How do you grip a surface where greasy side chains sit among charges, hydroxyl groups and exposed backbone? A binder must cover the nonpolar parts without stranding the polar ones away from water. That is the problem posed by this site on the crossover junction endodeoxyribonuclease RuvC from Caldicellulosiruptor saccharolyticus. Every structure and outcome here is predicted, and nothing comes from a binding measurement.

The target sequence: MRVLGIDPGIALTGYGIIESKNGSEFKVIDYGRIETSSSLKKSMRLLHLYTELCSIISLYQPDVVAIEELFFSKNSKTAITIGEARGVIILTCIQNNLSIYEYTPLQVKQSITGYGRADKTQIQKMVKSLLGLSEIPKPDDVADALAVAMCHILSSSSVLYQEDEV

The starting design, a minibinder of 70 residues: NERIRERFRRRRMRARLRKEVLVEAHYQMPGGPDKLSEEVKDLVRQLEINMKGAIRDLYAEEREELRRAQ

The binder presents two helices. The first reaches target residues such as S24, Q110 and L130, while the second lies along target T113, Y115, Q122 and M126. Each round makes one mutation in the binder and compares it with the parent sequence, the best design so far.

Problem: What is the effect of A54->R on binding?

Solution: Negative, and strongly so in the prediction. A54, on the second helix, rests against target Y115, and with arginine the binder has no reliable placement. A long, charged side chain probably fits poorly where a methyl group meets the ring. The starting design remains the parent sequence.

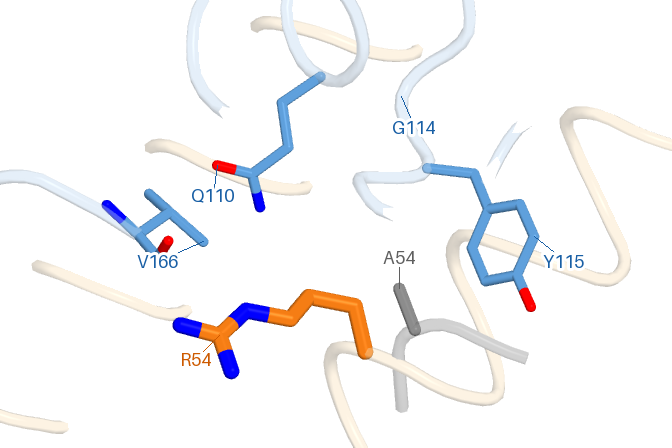
A54->R near target G114 and Y115, with the old side chain gray, the new one orange and target residues blue. In every panel, a dashed line is a polar contact in that particular model; the text counts only contacts that most of the models share.

Problem: Quickly now, does Q28->K make the binder bind better?

Solution: Yes, predicted binding goes up. Q28, on the first helix, hydrogen bonds to target S24, whereas lysine lies against target E25. A positive charge may suit that acidic neighbour, although no salt bridge appears. Elsewhere, binder H26 gains contact with target M126, while binder R18 and V21 lose target Y161. K28 is carried forward.

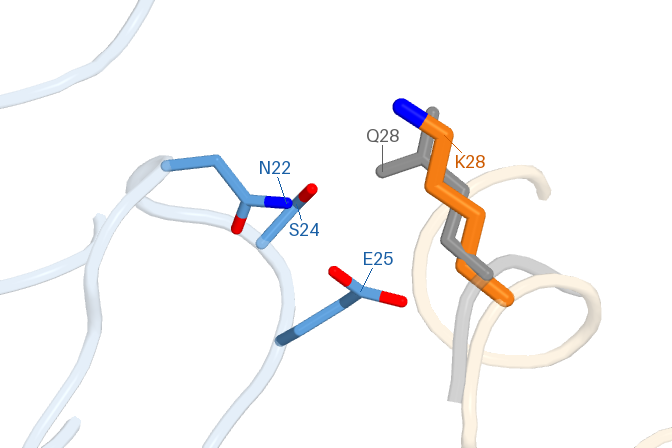
Q28->K beside target N22, S24 and E25.

Problem: Does N50->H make this binder stickier?

Solution: No, it is predicted to be far less sticky. From the second helix, N50 hydrogen bonds to the target's T113 backbone and Q122, and touches its Y115. Histidine leaves the complex without a convincing arrangement, perhaps because its larger ring cannot reproduce the amide's geometry.

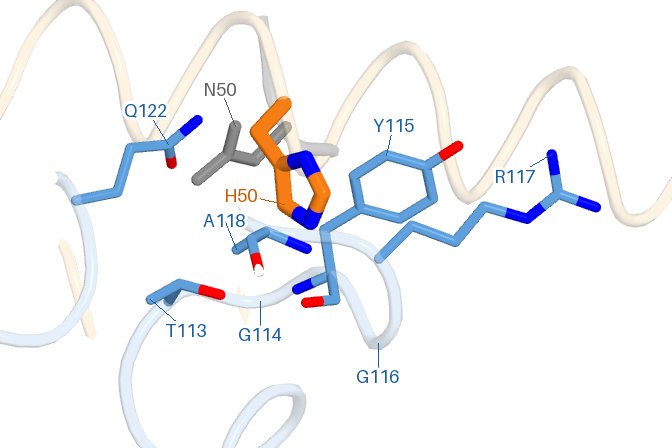
N50->H overlaid on the parent's pose, near target T113, Y115 and Q122.

Problem: If we introduce R7->M, should we expect improvement?

Solution: No, expect a steep decline. R7, early in the first helix, has no lasting contact with the target, yet replacing it with uncharged methionine makes the binder's position uncertain. The contacts do not explain this.

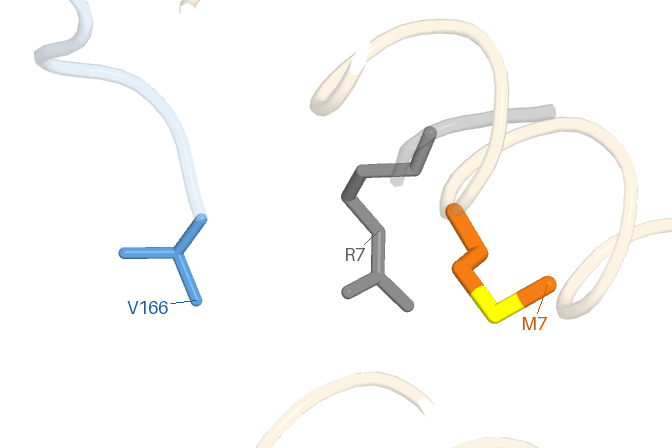
R7->M overlaid on the parent's pose, with target V166.

Problem: R18->T, keep or toss?

Solution: Toss, as predicted binding worsens greatly. R18 stretches from the first helix to target Q110 and G114, and the threonine variant finds no dependable fit. Threonine is short and branches next to the backbone, so it may sacrifice both reach and helix stability.

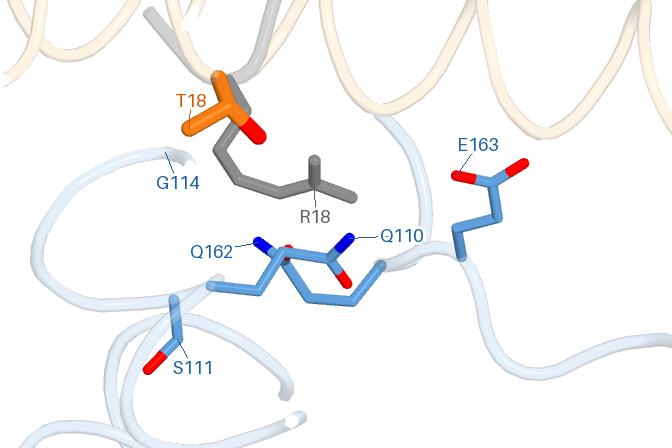
R18->T overlaid on the parent's pose, near target Q110 and G114.

Problem: What does L47->I do to binding?

Solution: Negative, with a plain drop in the prediction. L47, on the second helix, touches target T113 and M126, but isoleucine retains only M126. These side chains are isomers, so the loss probably reflects shape: moving the branch toward the backbone changes what the tip can reach.

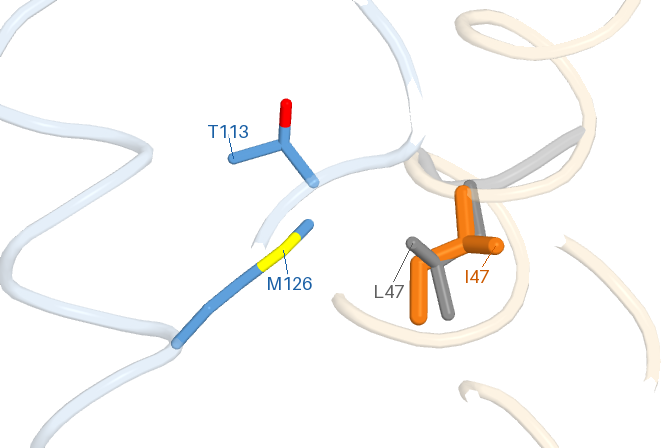
L47->I beside target T113 and M126.

Problem: Does R7->P help the binder hold its target?

Solution: No, it is predicted to bind far worse. R7 has no steady target contact to lose, but the variant cannot be placed with confidence. Proline lacks the backbone NH that a helix uses for hydrogen bonding. Since methionine also fares badly, however, losing arginine may itself be what matters.

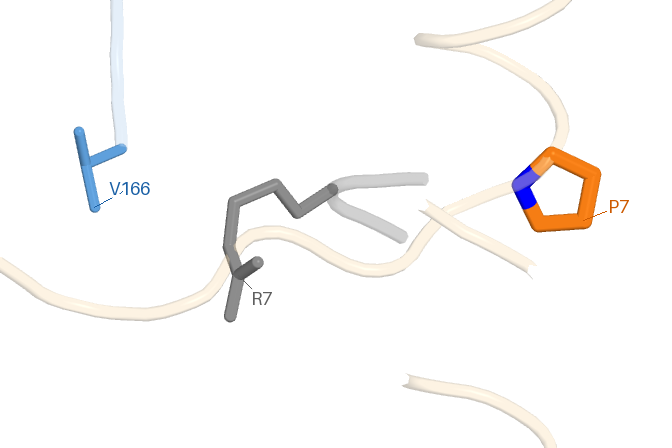
R7->P overlaid on the parent's pose, with target V166.

Problem: Is the binder stickier with M29->E?

Solution: No, much less sticky in the model. M29, near the end of the first helix, lies against target L130 and L131, and glutamate yields no trustworthy complex. A carboxylate pressed against leucines would presumably give up water and receive nothing in return.

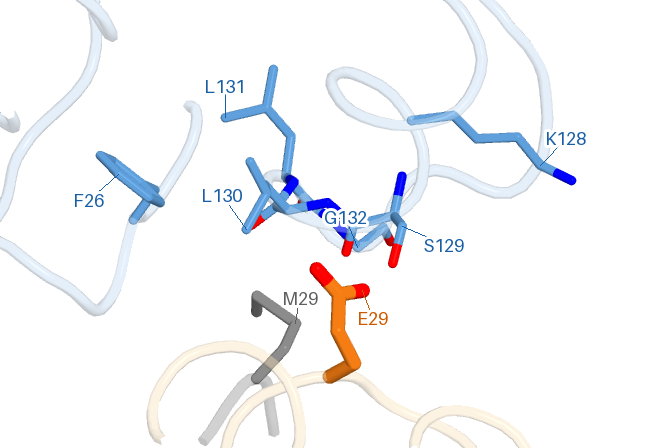
M29->E overlaid on the parent's pose, near target L130 and L131.

Problem: Should we expect N50->S to improve the binder?

Solution: No, expect a large decline. The binding arrangement becomes uncertain. Serine can form hydrogen bonds, but it is probably too short to span the target's T113 backbone and Q122 as asparagine does.

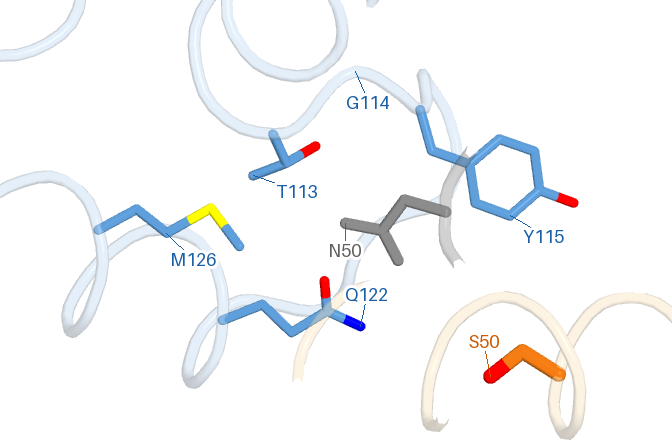
N50->S overlaid on the parent's pose, near target T113, Y115 and Q122.

Problem: For binding, do we keep or toss E39->W?

Solution: Toss, since computed binding falls sharply. E39, on the second helix, forms a salt bridge with target K128. With tryptophan, no clear binding mode emerges. The lost charge pair is a likely cause, though added bulk may contribute.

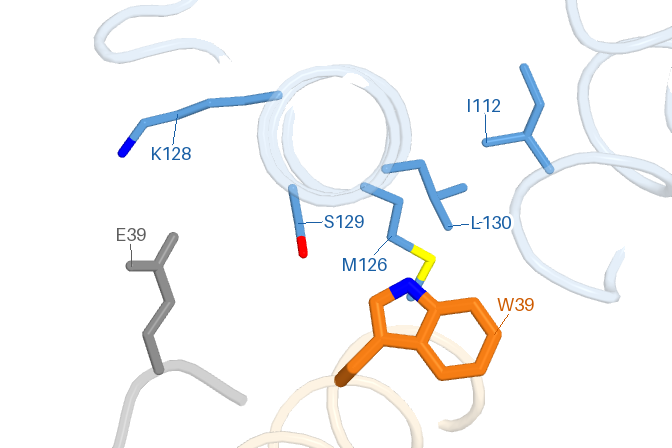
E39->W overlaid on the parent's pose, near target K128 and S129.

Problem: Which word describes the effect of R11->N on binding?

Solution: Negative, by a wide predicted margin. R11, on the first helix, touches target D164 in the starting design but has no consistent partner in the current parent sequence. Even so, asparagine leaves the binder's placement in doubt, for reasons the contacts do not reveal.

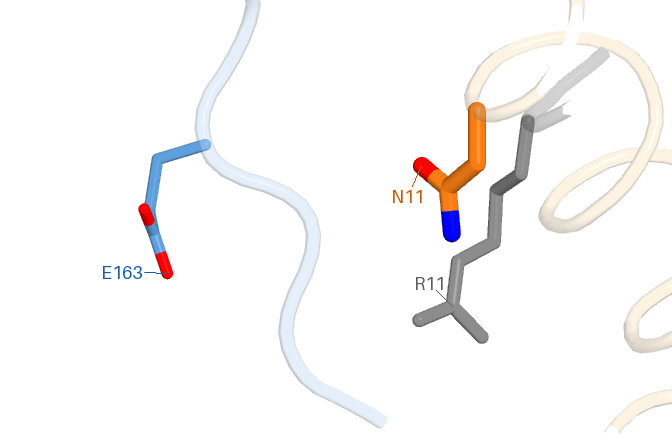
R11->N with target E163.

Problem: A quick one, does M29->A give better binding?

Solution: Yes, modelled binding improves. Alanine keeps methionine's contact with target L130 and gives up target L131. Meanwhile, binder P30 picks up target L131 and G132, and binder A25 meets target S24. A small nonpolar group may let this end of the helix settle in, without the charge that glutamate brings. A29 joins K28 in the parent sequence.

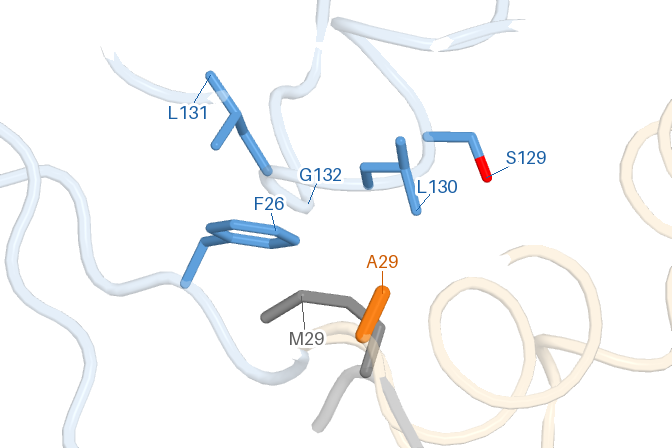
M29->A beside target L130, L131 and G132.

Problem: Does N50->D add stickiness?

Solution: No, predicted stickiness drops a long way. Aspartate still touches target Y115 and hydrogen bonds to target Q122, but the bond to the target's T113 backbone disappears. Binder R14, R18 and L43 also lose target E163, Q110 and M126, respectively. Aspartate has nearly asparagine's shape but is charged and cannot donate a side-chain hydrogen bond. Together with histidine and serine, it suggests that this position needs a donor of just the right length.

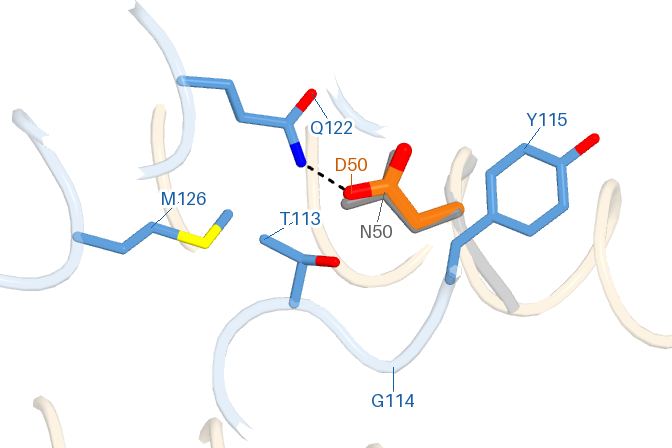
N50->D among target T113, Y115 and Q122.

Problem: If we introduce A54->S, is improvement likely?

Solution: No, expect a severe decline. Only a hydroxyl is added where alanine meets target Y115, yet the complex is no longer well defined. Taken with arginine, this points to a spot that prefers something both small and nonpolar.

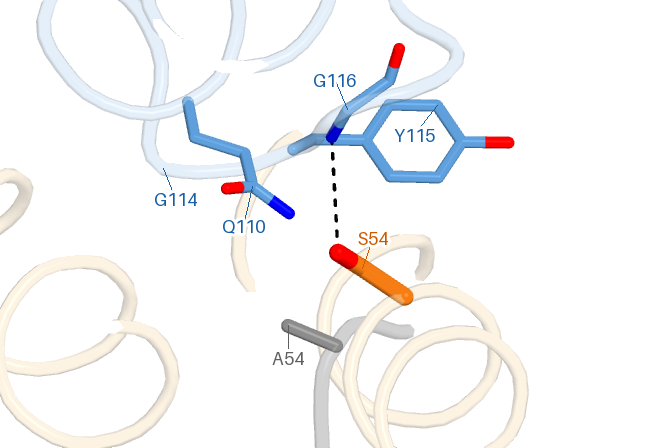
A54->S near target G114, Y115 and G116.

Problem: Would you keep or toss K28->H?

Solution: Toss, because binding is predicted to be far weaker. Lysine lies along target E25, while histidine gives no credible placement. Shorter, stiffer and mostly uncharged, it may be a poorer partner for that acidic loop residue.

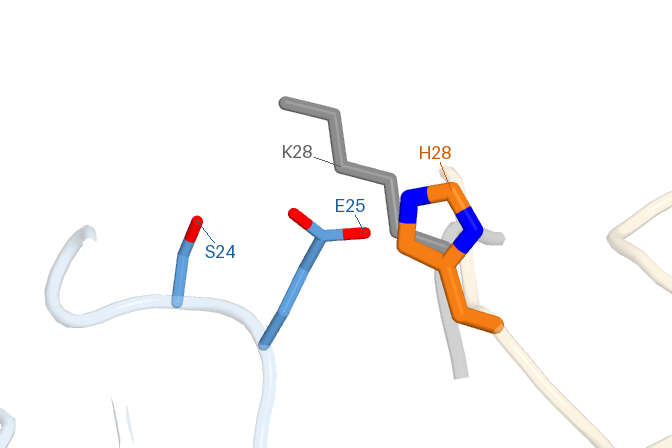
K28->H overlaid on the parent's pose, beside target S24 and E25.

Problem: What effect has L47->F on binding?

Solution: Negative, and the computed loss is large. Leucine's fit against target T113 and M126 gives way to an uncertain complex. The aromatic ring may be too bulky, and as with isoleucine, being hydrophobic seems insufficient.

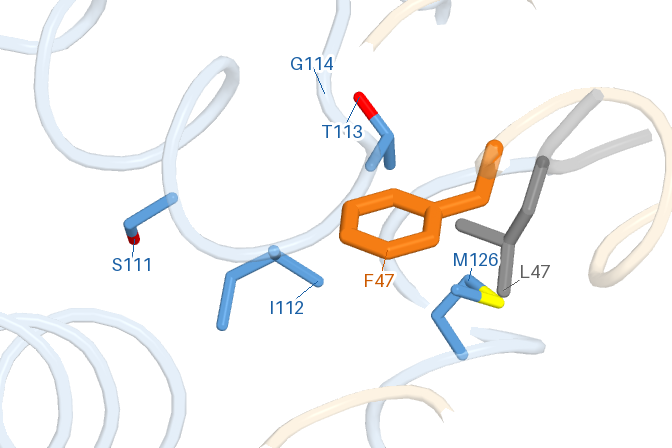
L47->F near target I112, T113 and M126.

Problem: Does the binder bind better with R18->V?

Solution: No, far worse by prediction. In this parent sequence, R18 touches target Q110, G114 and Y161, and with valine the binder has no settled position. Valine resembles threonine without the hydroxyl, so their shared trouble is plausibly the short, branched shape or the missing charge.

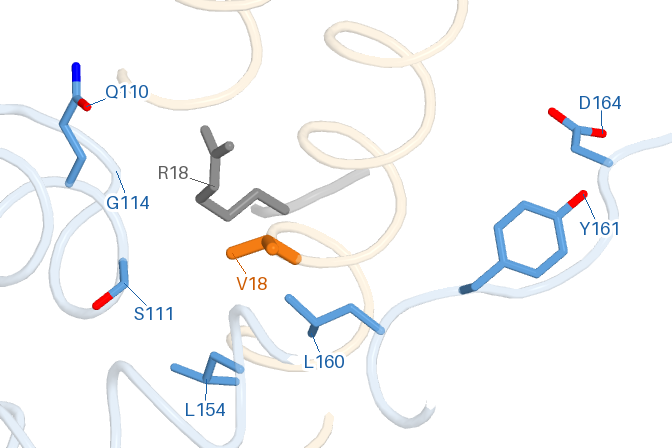
R18->V near target Q110, G114 and Y161.

Problem: Will E20->I make the binder stickier?

Solution: No, it comes out far less sticky in the prediction. E20, on the first helix, has no persistent target partner, yet isoleucine leaves the binding mode unresolved. The contacts offer no reason, though an effect on the binder's own fold is possible.

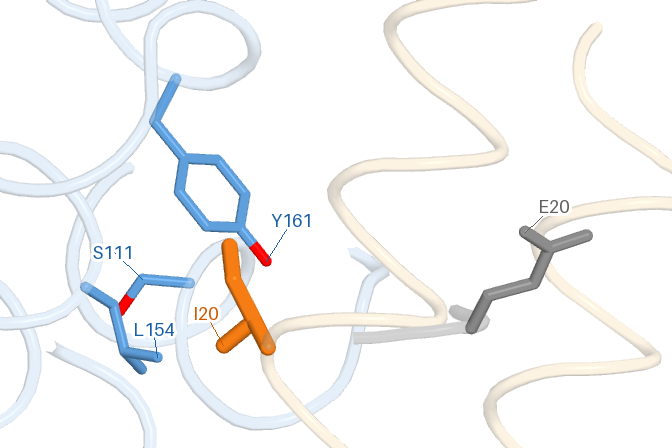
E20->I overlaid on the parent's pose, with target S111, L154 and Y161.

Problem: With P30->H, should we expect a better binder?

Solution: Yes, improvement is expected. At the end of the first helix, P30 touches target L131 and G132. Histidine instead rests on target S129 and hydrogen bonds to its backbone and side chain, while binder R14 gains target Y161. The benefit probably comes from the ring's polar nitrogens, which proline's side chain cannot match. H30 is kept.

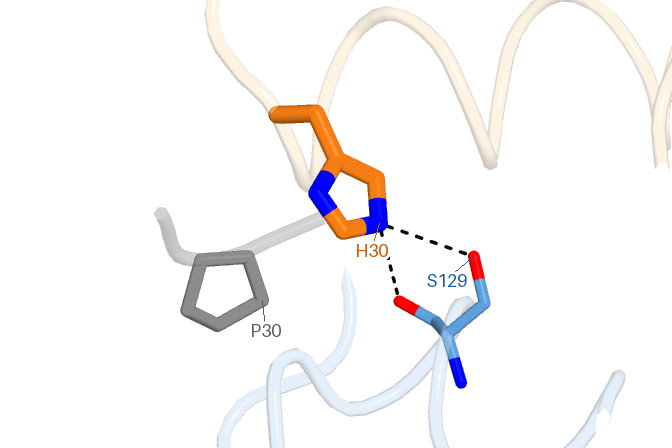
P30->H beside target S129, with the earlier binder overlaid on the variant's pose.

The best design overall combines Q28->K, M29->A and P30->H. It ranks far above the start in predicted binding, and its interface is modelled with confidence.

Its sequence: NERIRERFRRRRMRARLRKEVLVEAHYKAHGGPDKLSEEVKDLVRQLEINMKGAIRDLYAEEREELRRAQ

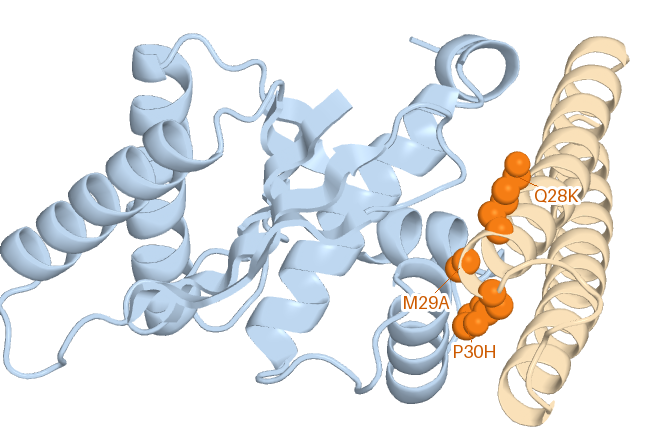
The whole final complex, with the target pale blue, the binder pale orange and side chains that differ from the start as orange spheres.

So what does this target want from a binder? On the second helix, the predictions favor closely matched shapes: an asparagine at 50 linking the target's T113 backbone and Q122, a leucine at 47 against target T113 and M126, and a small alanine at 54 against target Y115. Acidic residues flank this patch, with E39 pairing with target K128, and D57, which no round varies, with target R117.

On the first helix, they favor a long arginine at 18 over target Q110 and G114, a lysine at 28 beside target E25, a small nonpolar residue at 29 against target L130, and a histidine at 30 to hydrogen bond with target S129.

They weigh against negative charge at binder positions 29 and 50, bulk or polarity at 54, short branched residues at 18, and aromatic rings at 28, 39, 47 and 50. They also favor retaining binder R7, R11 and E20, so do not assume that a residue is free to change just because it has no steady contact with the target.